# Tuning an antibody against a Chromobacteriaceae lipoprotein

The target was a lipoprotein from Chromobacteriaceae, possibly a single domain of it: MKKLAALAVLPLIACSKFHGETWTATKDMPAFEQANDDLRNPVFTIKQGEACTPLDESVQKVYAYTKVRCSNKEGWVVDDAFQK

The starting binder was an antibody Fv, made of a VH and a VL chain: VH: QVQLVQSGAEVKKPGASVKVSCKASGYTFNYVAMHWVRQAPGQGLEWMGTIFHINGATNYAQKFQGRVSMTRDTSTSTVYMELSSLRYEDTAVYYCAREGLLFDPERSYLYRLGLAYWGQGTLVTVSS VL: QSVLTQPASVSGSPGQSITISCTGTSSDIGDDNYVSWYQQHPGKAPKLMIYEDSERPSGVSSRFSGSKSGNTASLTISGLQAEDEADYYCFSDGDNDPDVFGGGTKLTVL

Co-folded model of the target and the binder:
């Protein structure tokens, strides 16, 4: 029994730049809901010593952002003060 | 302790090009643009442009369009400004400068500090 | 090109106050722009004295204050000291192109 149509579909892994790394904040940093160069309303504060996982990057006109998950919260940071 | 250290003084002839470097340390290099500003002897500060070093995006003052090229090397945390077709009036001190950011967690507010960090300047002299 | 207008020079005696103005168009200085001020002593790189119109960086004396009203920003230096003798530049940044400096003001302390 079996056919295995499985062809060798090599999984085309869409490689994220990030692979589940853990970064540790070296100072308090604001995190923003959007990477849109509007830095007036942080949605949470990452505390010094907090562990975060980088998820994505976005480069805008004025700032470059990294999206991180810290505990159960996600946000974009511009001041990337992490020990990696 | 952001530090910006520039390459040394240069003497060039009219029509030549000059490439000035600015090496950054003490912060994550990739996330804030670097500005270039020059100052001719006895004159004021003149904004030349920016380079956004993570992707190399640039914005040049119209006066320098076509003569200025800004590049970066992220592996060495260094930005470069190249000015071509040099003229006598290009004699100036060339500065790199970086915007600062300051987070106040009590107010949940991120201050934009303007050009908080400056290199020491690079004198470029154009003479025959 | 766009230039912020500053007086070429101002002077004052030790202990007095002086104000340096910086005037632009509404696209150079307005509600959506931040103005910063820089002090430059001869042979030195500029130093940030005021950011976001009126804020002082850590380590800058409270004798320096900034304000913005309409299309004019102002730097006020109270209790003048000999060390305040320098050139002063305003700088406007924001959404508009290009970023611009003022022409500079030489402050003399007599």
């Amino acid at each position: 029994m079996k056919k295995l149509a499985a062809l060798a579909v090599l999984p085309l892994i869409a490689c994220s730049k990030f692979h589940g790394e853990t970064w540790t904040a070296t100072k308090d940093m604001p995190a923003f809901e959007q990477a849109n160069d509007d830095l007036r309303n942080p949605v949470f504060t990452i505390k010094q010593g907090e562990a975060c996982t980088p998820l994505d990057e976005s480069v805008q006109k004025v700032y470059a952002y990294t999206k991180v998950r810290c505990s159960n919260k996600e946000g974009w940071v511009v001041d990337d003060a992490f020990q990696k | 302790q952001v530090q910006l250290v520039q390459s040394g003084a240069e003497v060039k002839k009219p029509g030549a090009s000059v490439k000035v470097s600015c090496k950054a340390s003490g912060y994550t290099f990739n996330y804030v643009a670097m500005h270039w500003v020059r100052q001719a002897p006895g004159q004021g500060l003149e904004w030349m442009g920016t380079i956004f070093h993570i992707n190399g995006a640039t914005n040049y003052a119209q006066k320098f369009q076509g003569r200025v090229s800004m590049t970066r090397d992220t592996s060495t945390s260094t930005v470069y400004m190249e000015l071509s077709s040099l003229r006598y009036e290009d004699t100036a001190v060339y500065y790199c400068a970086r915007e600062g950011l300051l987070f106040d967690p009590e107010r949940s507010y991120l201050y934009r500090l303007g050009l908080a960090y400056w290199g020491q300047g690079t004198l470029v002299t154009v003479s025959s | 090109q766009s230039v912020l207008t500053q007086p070429a020079s101002v002077s004052g005696s030790p202990g007095q106050s002086i104000t340096i103005s910086c005037t632009g168009t509404s696209s150079d200085i307005g509600d959506d722009n931040y103005v910063s001020w820089y002090q430059q002593h001869p042979g030195k790189a500029p130093k940030l004295m005021i950011y976001e119109d009126s804020e002082r960086p850590s380590g800058v004396s409270s004798r320096f204050s900034g304000s913005k009203s309409g299309n004019t920003a102002s730097l006020t230096i109270s209790g003048l000291q000999a060390e305040d003798e320098a050139d002063y530049y305003c700088f406007s940044d924001g959404d508009n192109d290009p970023d611009v400096f003022g022409g500079g003001t030489k402050l003399t302390v007599l």

The site combined strand residues of the target, including Pro30, Phe32, Val59 and Ala64, with loop residues such as Leu39, Arg40, Val62 and Tyr63. Numbering runs sequentially along each chain, without an antibody numbering scheme. All structures and binding outcomes here were computed, and none was measured.

At the start, VH Phe52, Ile54 and Asn55 in CDR-H2 gathered around target Val59, while VH Tyr31 in CDR-H1 reached target Ala64, Thr66 and Asp80. In CDR-H3, VH Glu99, Leu101 and Arg112 met target Tyr63, and VH Phe103 and Leu110 lay against target Pro30 and its neighbours. Each variant was compared with the reference, meaning the best design up to that point.

## 1. VH L110R

With L110R introduced in CDR-H3, the predicted verdict was impaired binding. VH Leu110 had rested on a hydrophobic patch formed by target Pro30, Phe32 and Leu39. The arginine variant could not be placed reliably, so its contacts were unknown, but a charged group was probably a poor match for so greasy a surface.

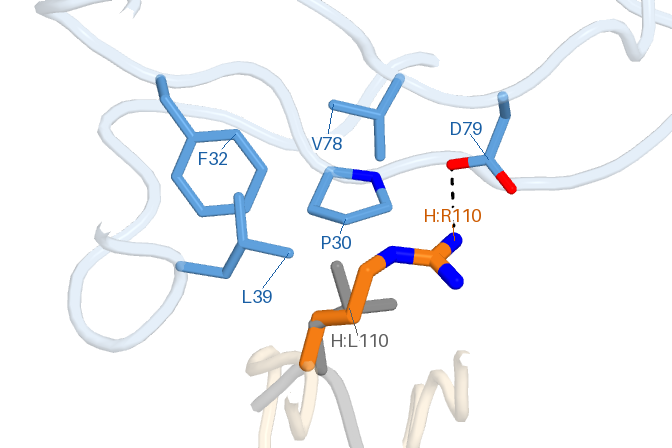
VH L110R near target Pro30, Phe32 and Leu39, with the old side chain in gray, the new one in orange and target residues in blue. Here and below, any dashes link polar atoms that lie close in one sampled model; only those that persist from model to model count as bonds in the text.

## 2. VH F103S

By the model's reckoning, the F103S variant was a weaker binder than the reference. VH Phe103 in CDR-H3 had spread its ring over target Asp28, Met29, Pro30 and Thr45. With serine, the binding geometry became uncertain. A small polar side chain presumably could not cover the same surface.

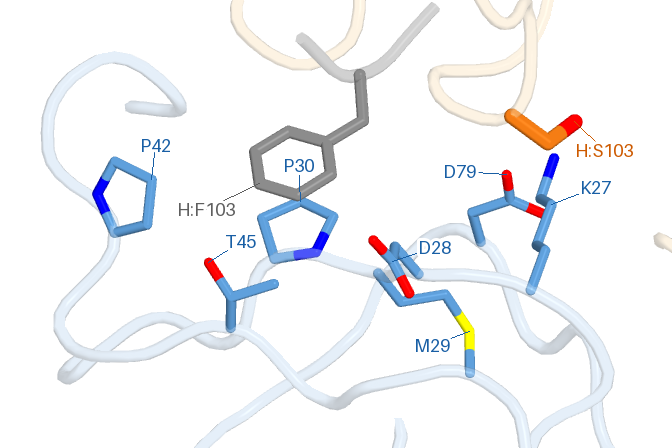
VH F103S overlaid on the earlier pose, with target Asp28, Met29, Pro30 and Thr45.

## 3. VH F52Y

Within CDR-H2, the F52Y substitution left predicted affinity about the same. VH Phe52 had leaned on target Val59, Val62 and Tyr63. Tyrosine lay against Lys61 and Val62 and hydrogen-bonded to the Lys61 backbone. The new polar contact may have offset the lost packing, and phenylalanine stayed.

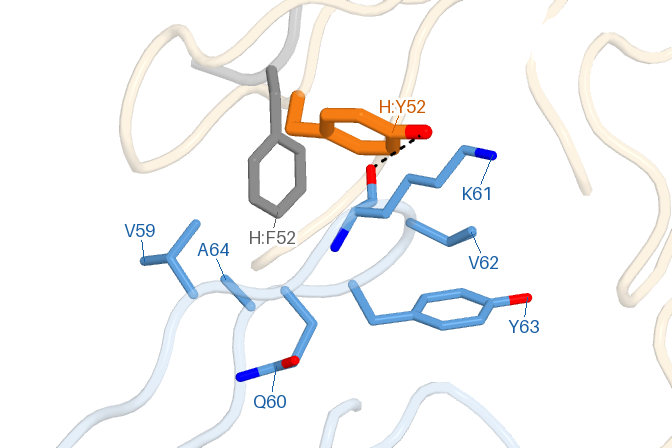
VH F52Y beside target Val59, Lys61, Val62 and Tyr63.

## 4. VH F52L

When F52L was introduced, the forecast was essentially no change in binding. Leucine kept the ring's contacts with target Val59, Val62 and Tyr63. Elsewhere, VH Ala33 gained packing and a backbone hydrogen bond with target Val62, and VH Arg112 bonded to the backbone of target Asp37. The position apparently did not need an aromatic ring, though leucine was not carried forward.

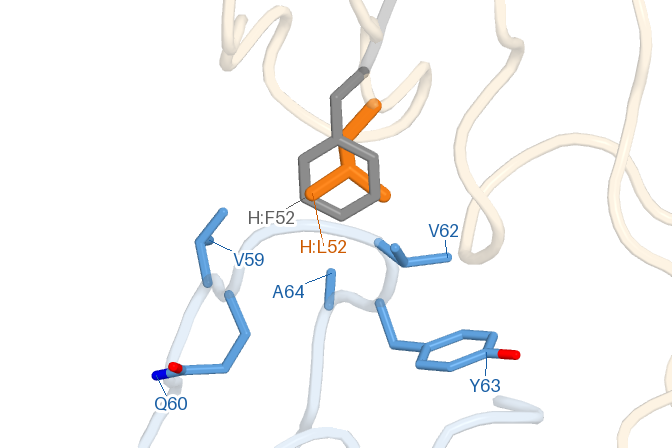
VH F52L beside target Val59, Val62 and Tyr63.

## 5. VH S108Y

The model judged the S108Y variant a weaker binder than the reference. VH Ser108 in CDR-H3 had only grazed target Arg40 and Pro42, and no dependable arrangement emerged with tyrosine. The large ring may have crowded the interface or disturbed the loop.

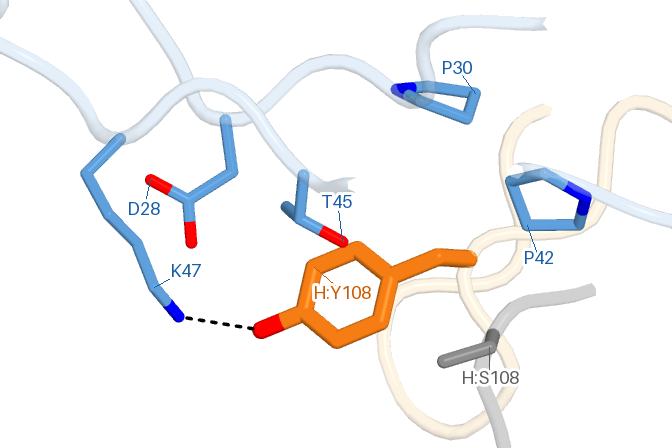
VH S108Y with target Asp28, Pro30, Pro42 and Thr45.

## 6. VH R107A

In CDR-H3, the R107A substitution made little difference to computed affinity. Neither arginine nor alanine held a lasting contact with the target, which suggested that this side chain contributed little to recognition. The reference was retained.

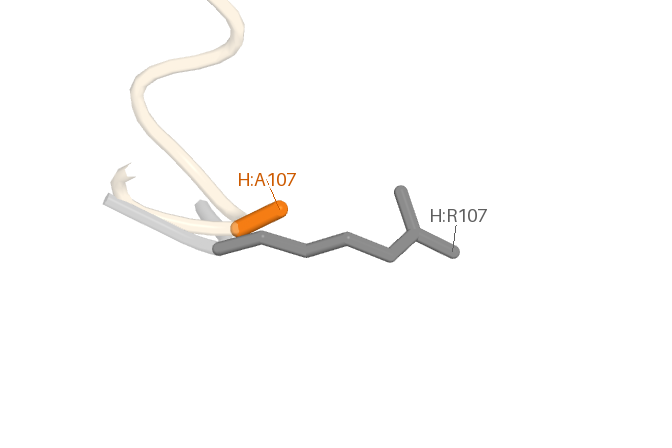
VH R107A, with no target residue close enough to be drawn.

## 7. VH Y109W

With Y109W in place, binding was predicted to suffer. VH Tyr109 in CDR-H3 had merely brushed target Arg40, and the tryptophan variant had no trustworthy placement. Such a light contact did not explain the loss, although the bulkier ring might have changed the loop's shape.

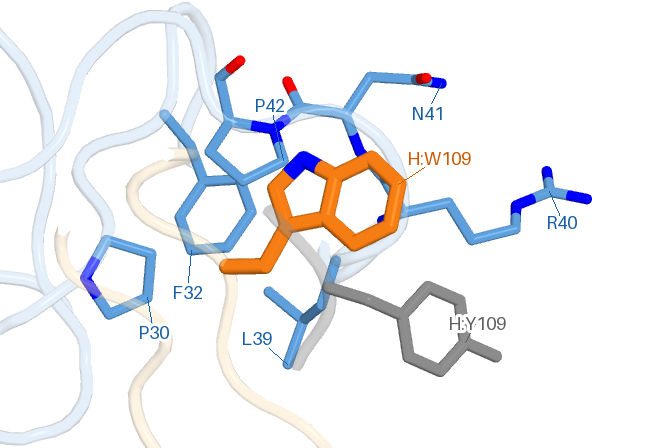
VH Y109W overlaid on the earlier pose, with target Leu39, Arg40 and Pro42.

## 8. VH N30T

The N30T variant was modelled as a stronger binder and became the reference. Neither asparagine nor threonine at this CDR-H1 position touched the target consistently, and neighbouring VH Tyr31 lost its packing against target Asp80. The contacts did not account for the gain.

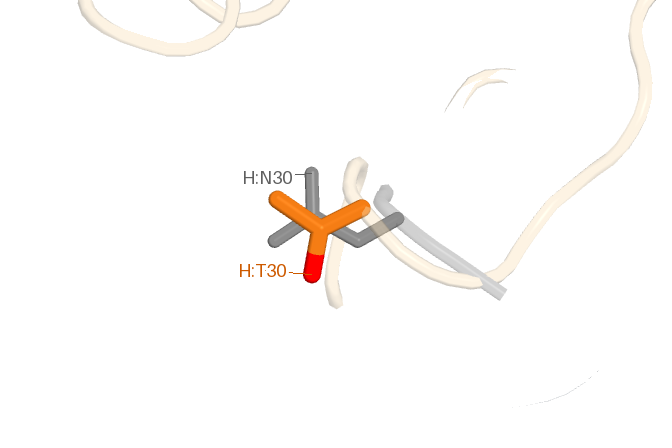
VH N30T with the old binder overlaid on the new pose and no target residue close enough to be drawn.

## 9. VH E99R

Within CDR-H3, the E99R substitution increased predicted affinity and was carried forward. VH Glu99 had hydrogen-bonded to target Tyr63 in the starting design, but had no stable target contact in the current reference. Arginine just reached target Val62.

Meanwhile, VH Ile54 lost contact with target Ala64, and VH Arg112 came close to the similarly charged target Arg40. These shifts offered no clear reason for the improvement, though arginine's longer reach may have helped.

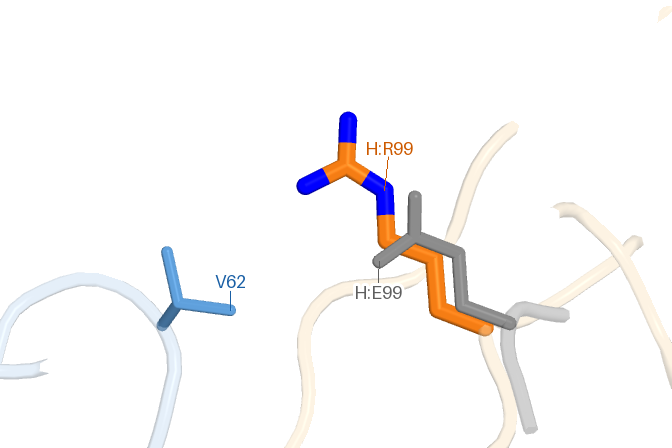
VH E99R beside target Val62.

## 10. VH R99Q

When R99Q was introduced, the computed verdict was a severe impairment of binding. Arginine's light touch on target Val62 gave way to a complex that could not be modelled with confidence. Since arginine outperformed both glutamate and neutral glutamine, its advantage probably involved its length or positive charge, beyond the simple removal of an acid.

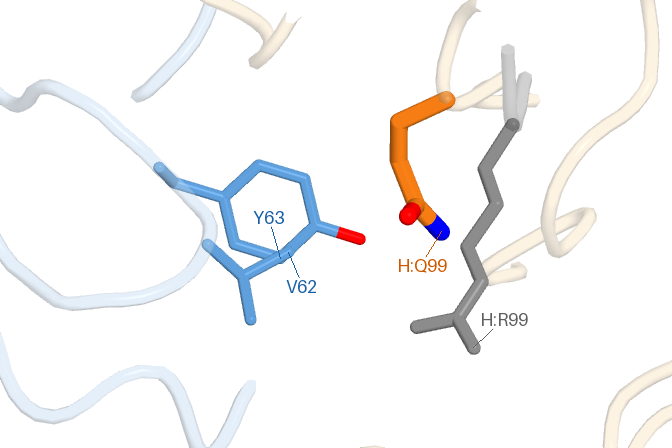
VH R99Q beside target Val62 and Tyr63.

## 11. VH R112P

By the model's estimate, the R112P variant bound far more weakly than the reference. VH Arg112 in CDR-H3 had sat near target Arg40. Proline removed that positive charge, but left no well-defined docking arrangement. Its ring restricts the backbone and eliminates an amide hydrogen, either of which could have distorted the loop.

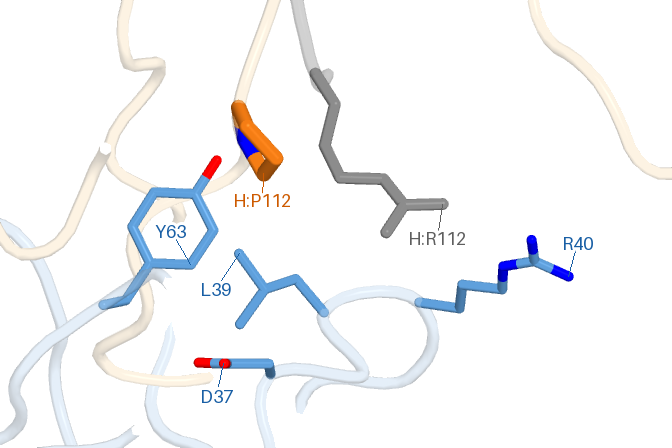
VH R112P overlaid on the earlier pose, with target Asp37, Leu39, Arg40 and Tyr63.

## 12. VH R112Q

At the same position, the R112Q substitution raised predicted affinity and entered the reference. Where arginine had faced target Arg40, glutamine nestled against target Leu39 and Tyr63 and hydrogen-bonded to the tyrosine. A neutral amide plausibly suited this spot because it could form that bond without charge repulsion.

The wider interface changed too. VH Leu101 met target Asp79, and the backbones of VL Gly94 and Asp97 hydrogen-bonded to target Lys61, while VH Ile54 lost contact with target Val59.

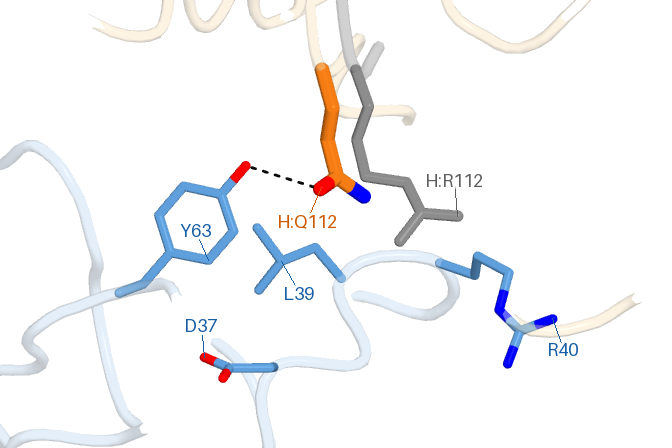
VH R112Q among target Asp37, Leu39, Arg40 and Tyr63.

## 13. VH F103I

With F103I introduced, predicted binding fell sharply. Phenylalanine had still covered target Asp28, Met29, Pro30 and Thr45, whereas the isoleucine variant could not be positioned with any certainty. Together with the serine result, this suggested that hydrophobicity alone was insufficient and that the patch favored a broad, flat ring.

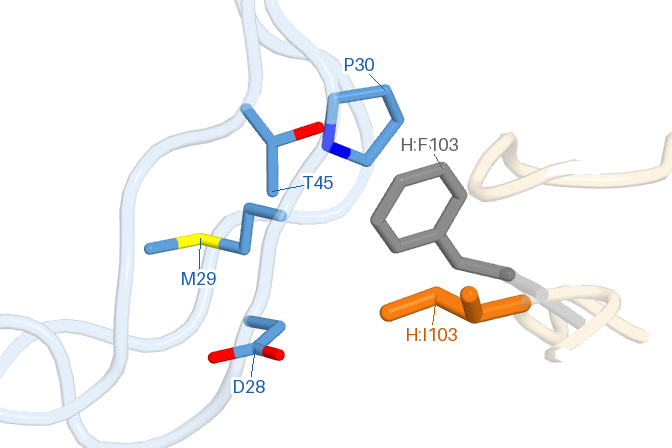
VH F103I overlaid on the earlier pose, with target Asp28, Met29, Pro30 and Thr45.

## 14. VH F103Y

The model rated the F103Y variant about as good a binder as the reference. Tyrosine preserved the packing against target Asp28, Met29, Pro30 and Thr45 and added a hydrogen bond to Thr45, while VH Gln112 lost its packing with target Tyr63. The shared aromatic ring seemed to be what mattered. The hydroxyl brought no net benefit, so phenylalanine remained.

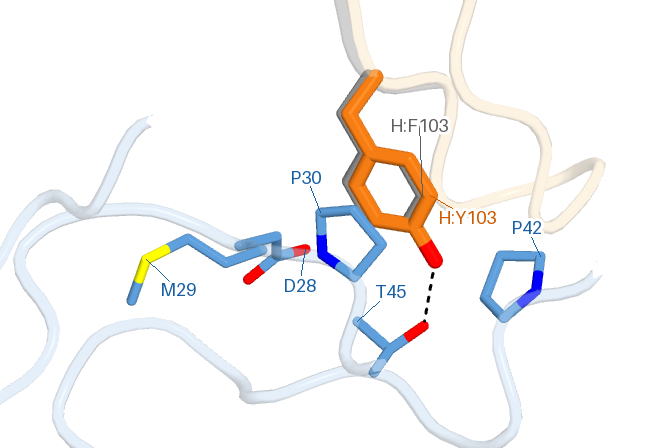
VH F103Y beside target Asp28, Met29, Pro30 and Thr45.

## 15. VH N55L

Within CDR-H2, the N55L substitution increased computed affinity and was kept. Asparagine had skimmed target Val59, and leucine made similarly light contact with Glu57 and Val59. Next door, VH Ile54 regained its packing against target Val59 and Ala64, although VH Leu101 lost target Asp79. The benefit may have been indirect, with leucine helping its neighbour settle onto the hydrophobic strand surface.

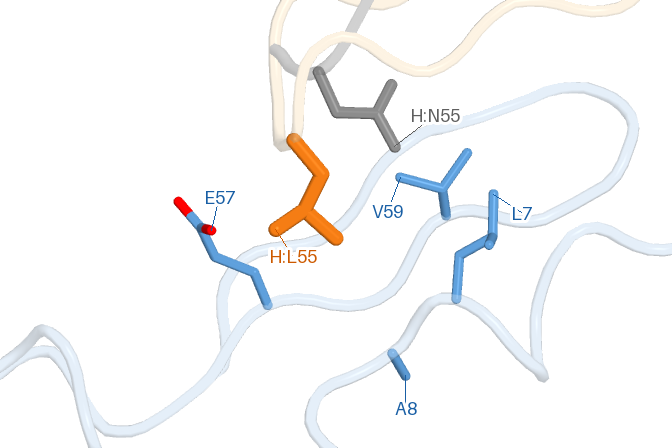
VH N55L with target Leu7, Ala8, Glu57 and Val59.

## 16. VH I54T

Once I54T was introduced, the prediction was a large loss of binding. VH Ile54 in CDR-H2 had lain across target Glu57, Val59, Ala64 and Tyr65. Threonine instead touched Tyr63 and Ala64 and hydrogen-bonded to the Val62 backbone.

The binder shifted, with VH Phe52 losing target Tyr63 and Ala64, and VH Ala57 losing target Val59. Isoleucine's nonpolar bulk probably held this loop in place in a way the new hydrogen bond could not.

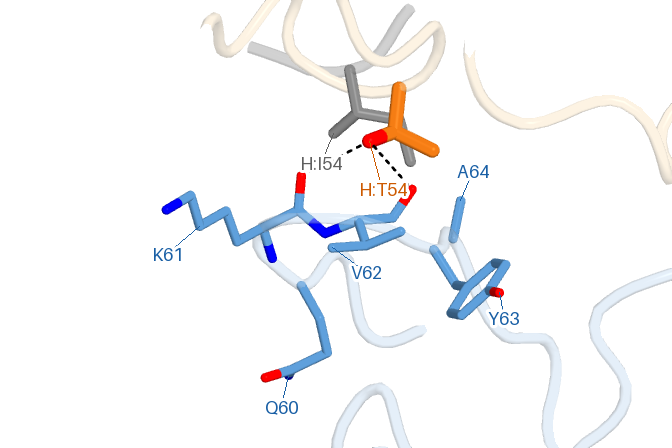
VH I54T with the old binder overlaid on the new pose, near target Val62, Tyr63 and Ala64.

## 17. VH F29S

As modelled, the F29S variant was a weaker binder than the reference. VH Phe29 in CDR-H1 had made no persistent target contact, while serine lightly touched target Val78 and Asp80. VH Tyr31 also gained packing and a backbone hydrogen bond with target Ala64, plus a hydrogen bond to Thr66.

These added contacts did not explain the decline. A phenylalanine here often supports CDR-H1 from inside the antibody, so losing that support may have outweighed them.

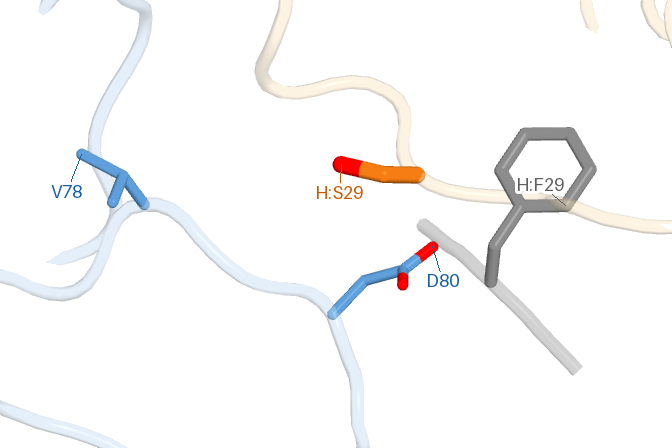
VH F29S with the old binder overlaid on the new pose, near target Val78 and Asp80.

## 18. VH Q112R

In CDR-H3, the Q112R reversion decreased predicted affinity, so glutamine stayed. Both side chains contacted target Leu39, but arginine traded the hydrogen bond to target Tyr63 for one to the Asp37 backbone. VH Ile54 also came away from target Val59 and Ala64. The lost Tyr63 bond and CDR-H2 packing were likelier causes here than repulsion from target Arg40.

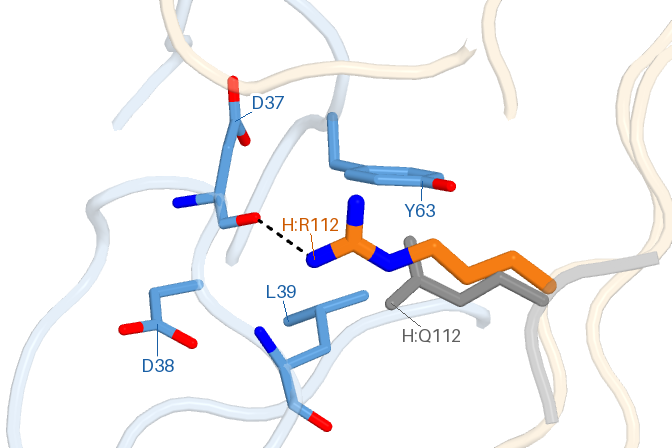
VH Q112R among target Asp37, Asp38, Leu39 and Tyr63.

## The resulting design

The best design carried VH N30T, N55L, E99R and R112Q. It was predicted to bind far better than the starting antibody, and its interface was modelled with confidence.

Its sequence was: VH: QVQLVQSGAEVKKPGASVKVSCKASGYTFTYVAMHWVRQAPGQGLEWMGTIFHILGATNYAQKFQGRVSMTRDTSTSTVYMELSSLRYEDTAVYYCARRGLLFDPERSYLYQLGLAYWGQGTLVTVSS VL: QSVLTQPASVSGSPGQSITISCTGTSSDIGDDNYVSWYQQHPGKAPKLMIYEDSERPSGVSSRFSGSKSGNTASLTISGLQAEDEADYYCFSDGDNDPDVFGGGTKLTVL

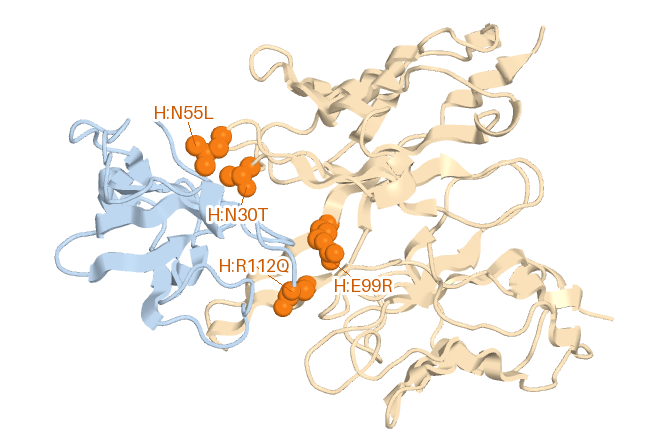
The whole final complex, with the target in pale blue, the binder in pale orange and the side chains changed by VH N30T, N55L, E99R and R112Q as orange spheres.

## What this target wants from a binder

The predictions favored hydrophobic coverage of two areas. Around target Pro30, they preferred an aromatic ring at VH 103, either phenylalanine or tyrosine, and nonpolar leucine at VH 110. Around target Val59 and Ala64, they preferred isoleucine at VH 54 with leucine beside it at 55, while VH 52 accepted phenylalanine, tyrosine or leucine.

Target Tyr63 drew contacts from both CDR-H2 and CDR-H3. Near it, the favored choices were arginine at VH 99, which ended up against target Val62 and Tyr63, and neutral, hydrogen-bonding glutamine at VH 112. VH Leu101 also lay against Tyr63, and the backbones of VL Asp32 and Gly94 bonded to target Arg40 and Lys61 respectively, though these binder positions were never varied. Threonine was favored at VH 30 without an evident contact to explain it.

The predictions argued against charge at VH 110, loss of the ring at 103, a smaller polar residue at 54, glutamine at 99, and proline or arginine at 112. They also discouraged enlarging VH 108 or 109 and shrinking VH Phe29, even though these residues had little or no contact with the target. An added hydrogen bond was no guarantee of better predicted binding, especially when it came at the cost of hydrophobic packing.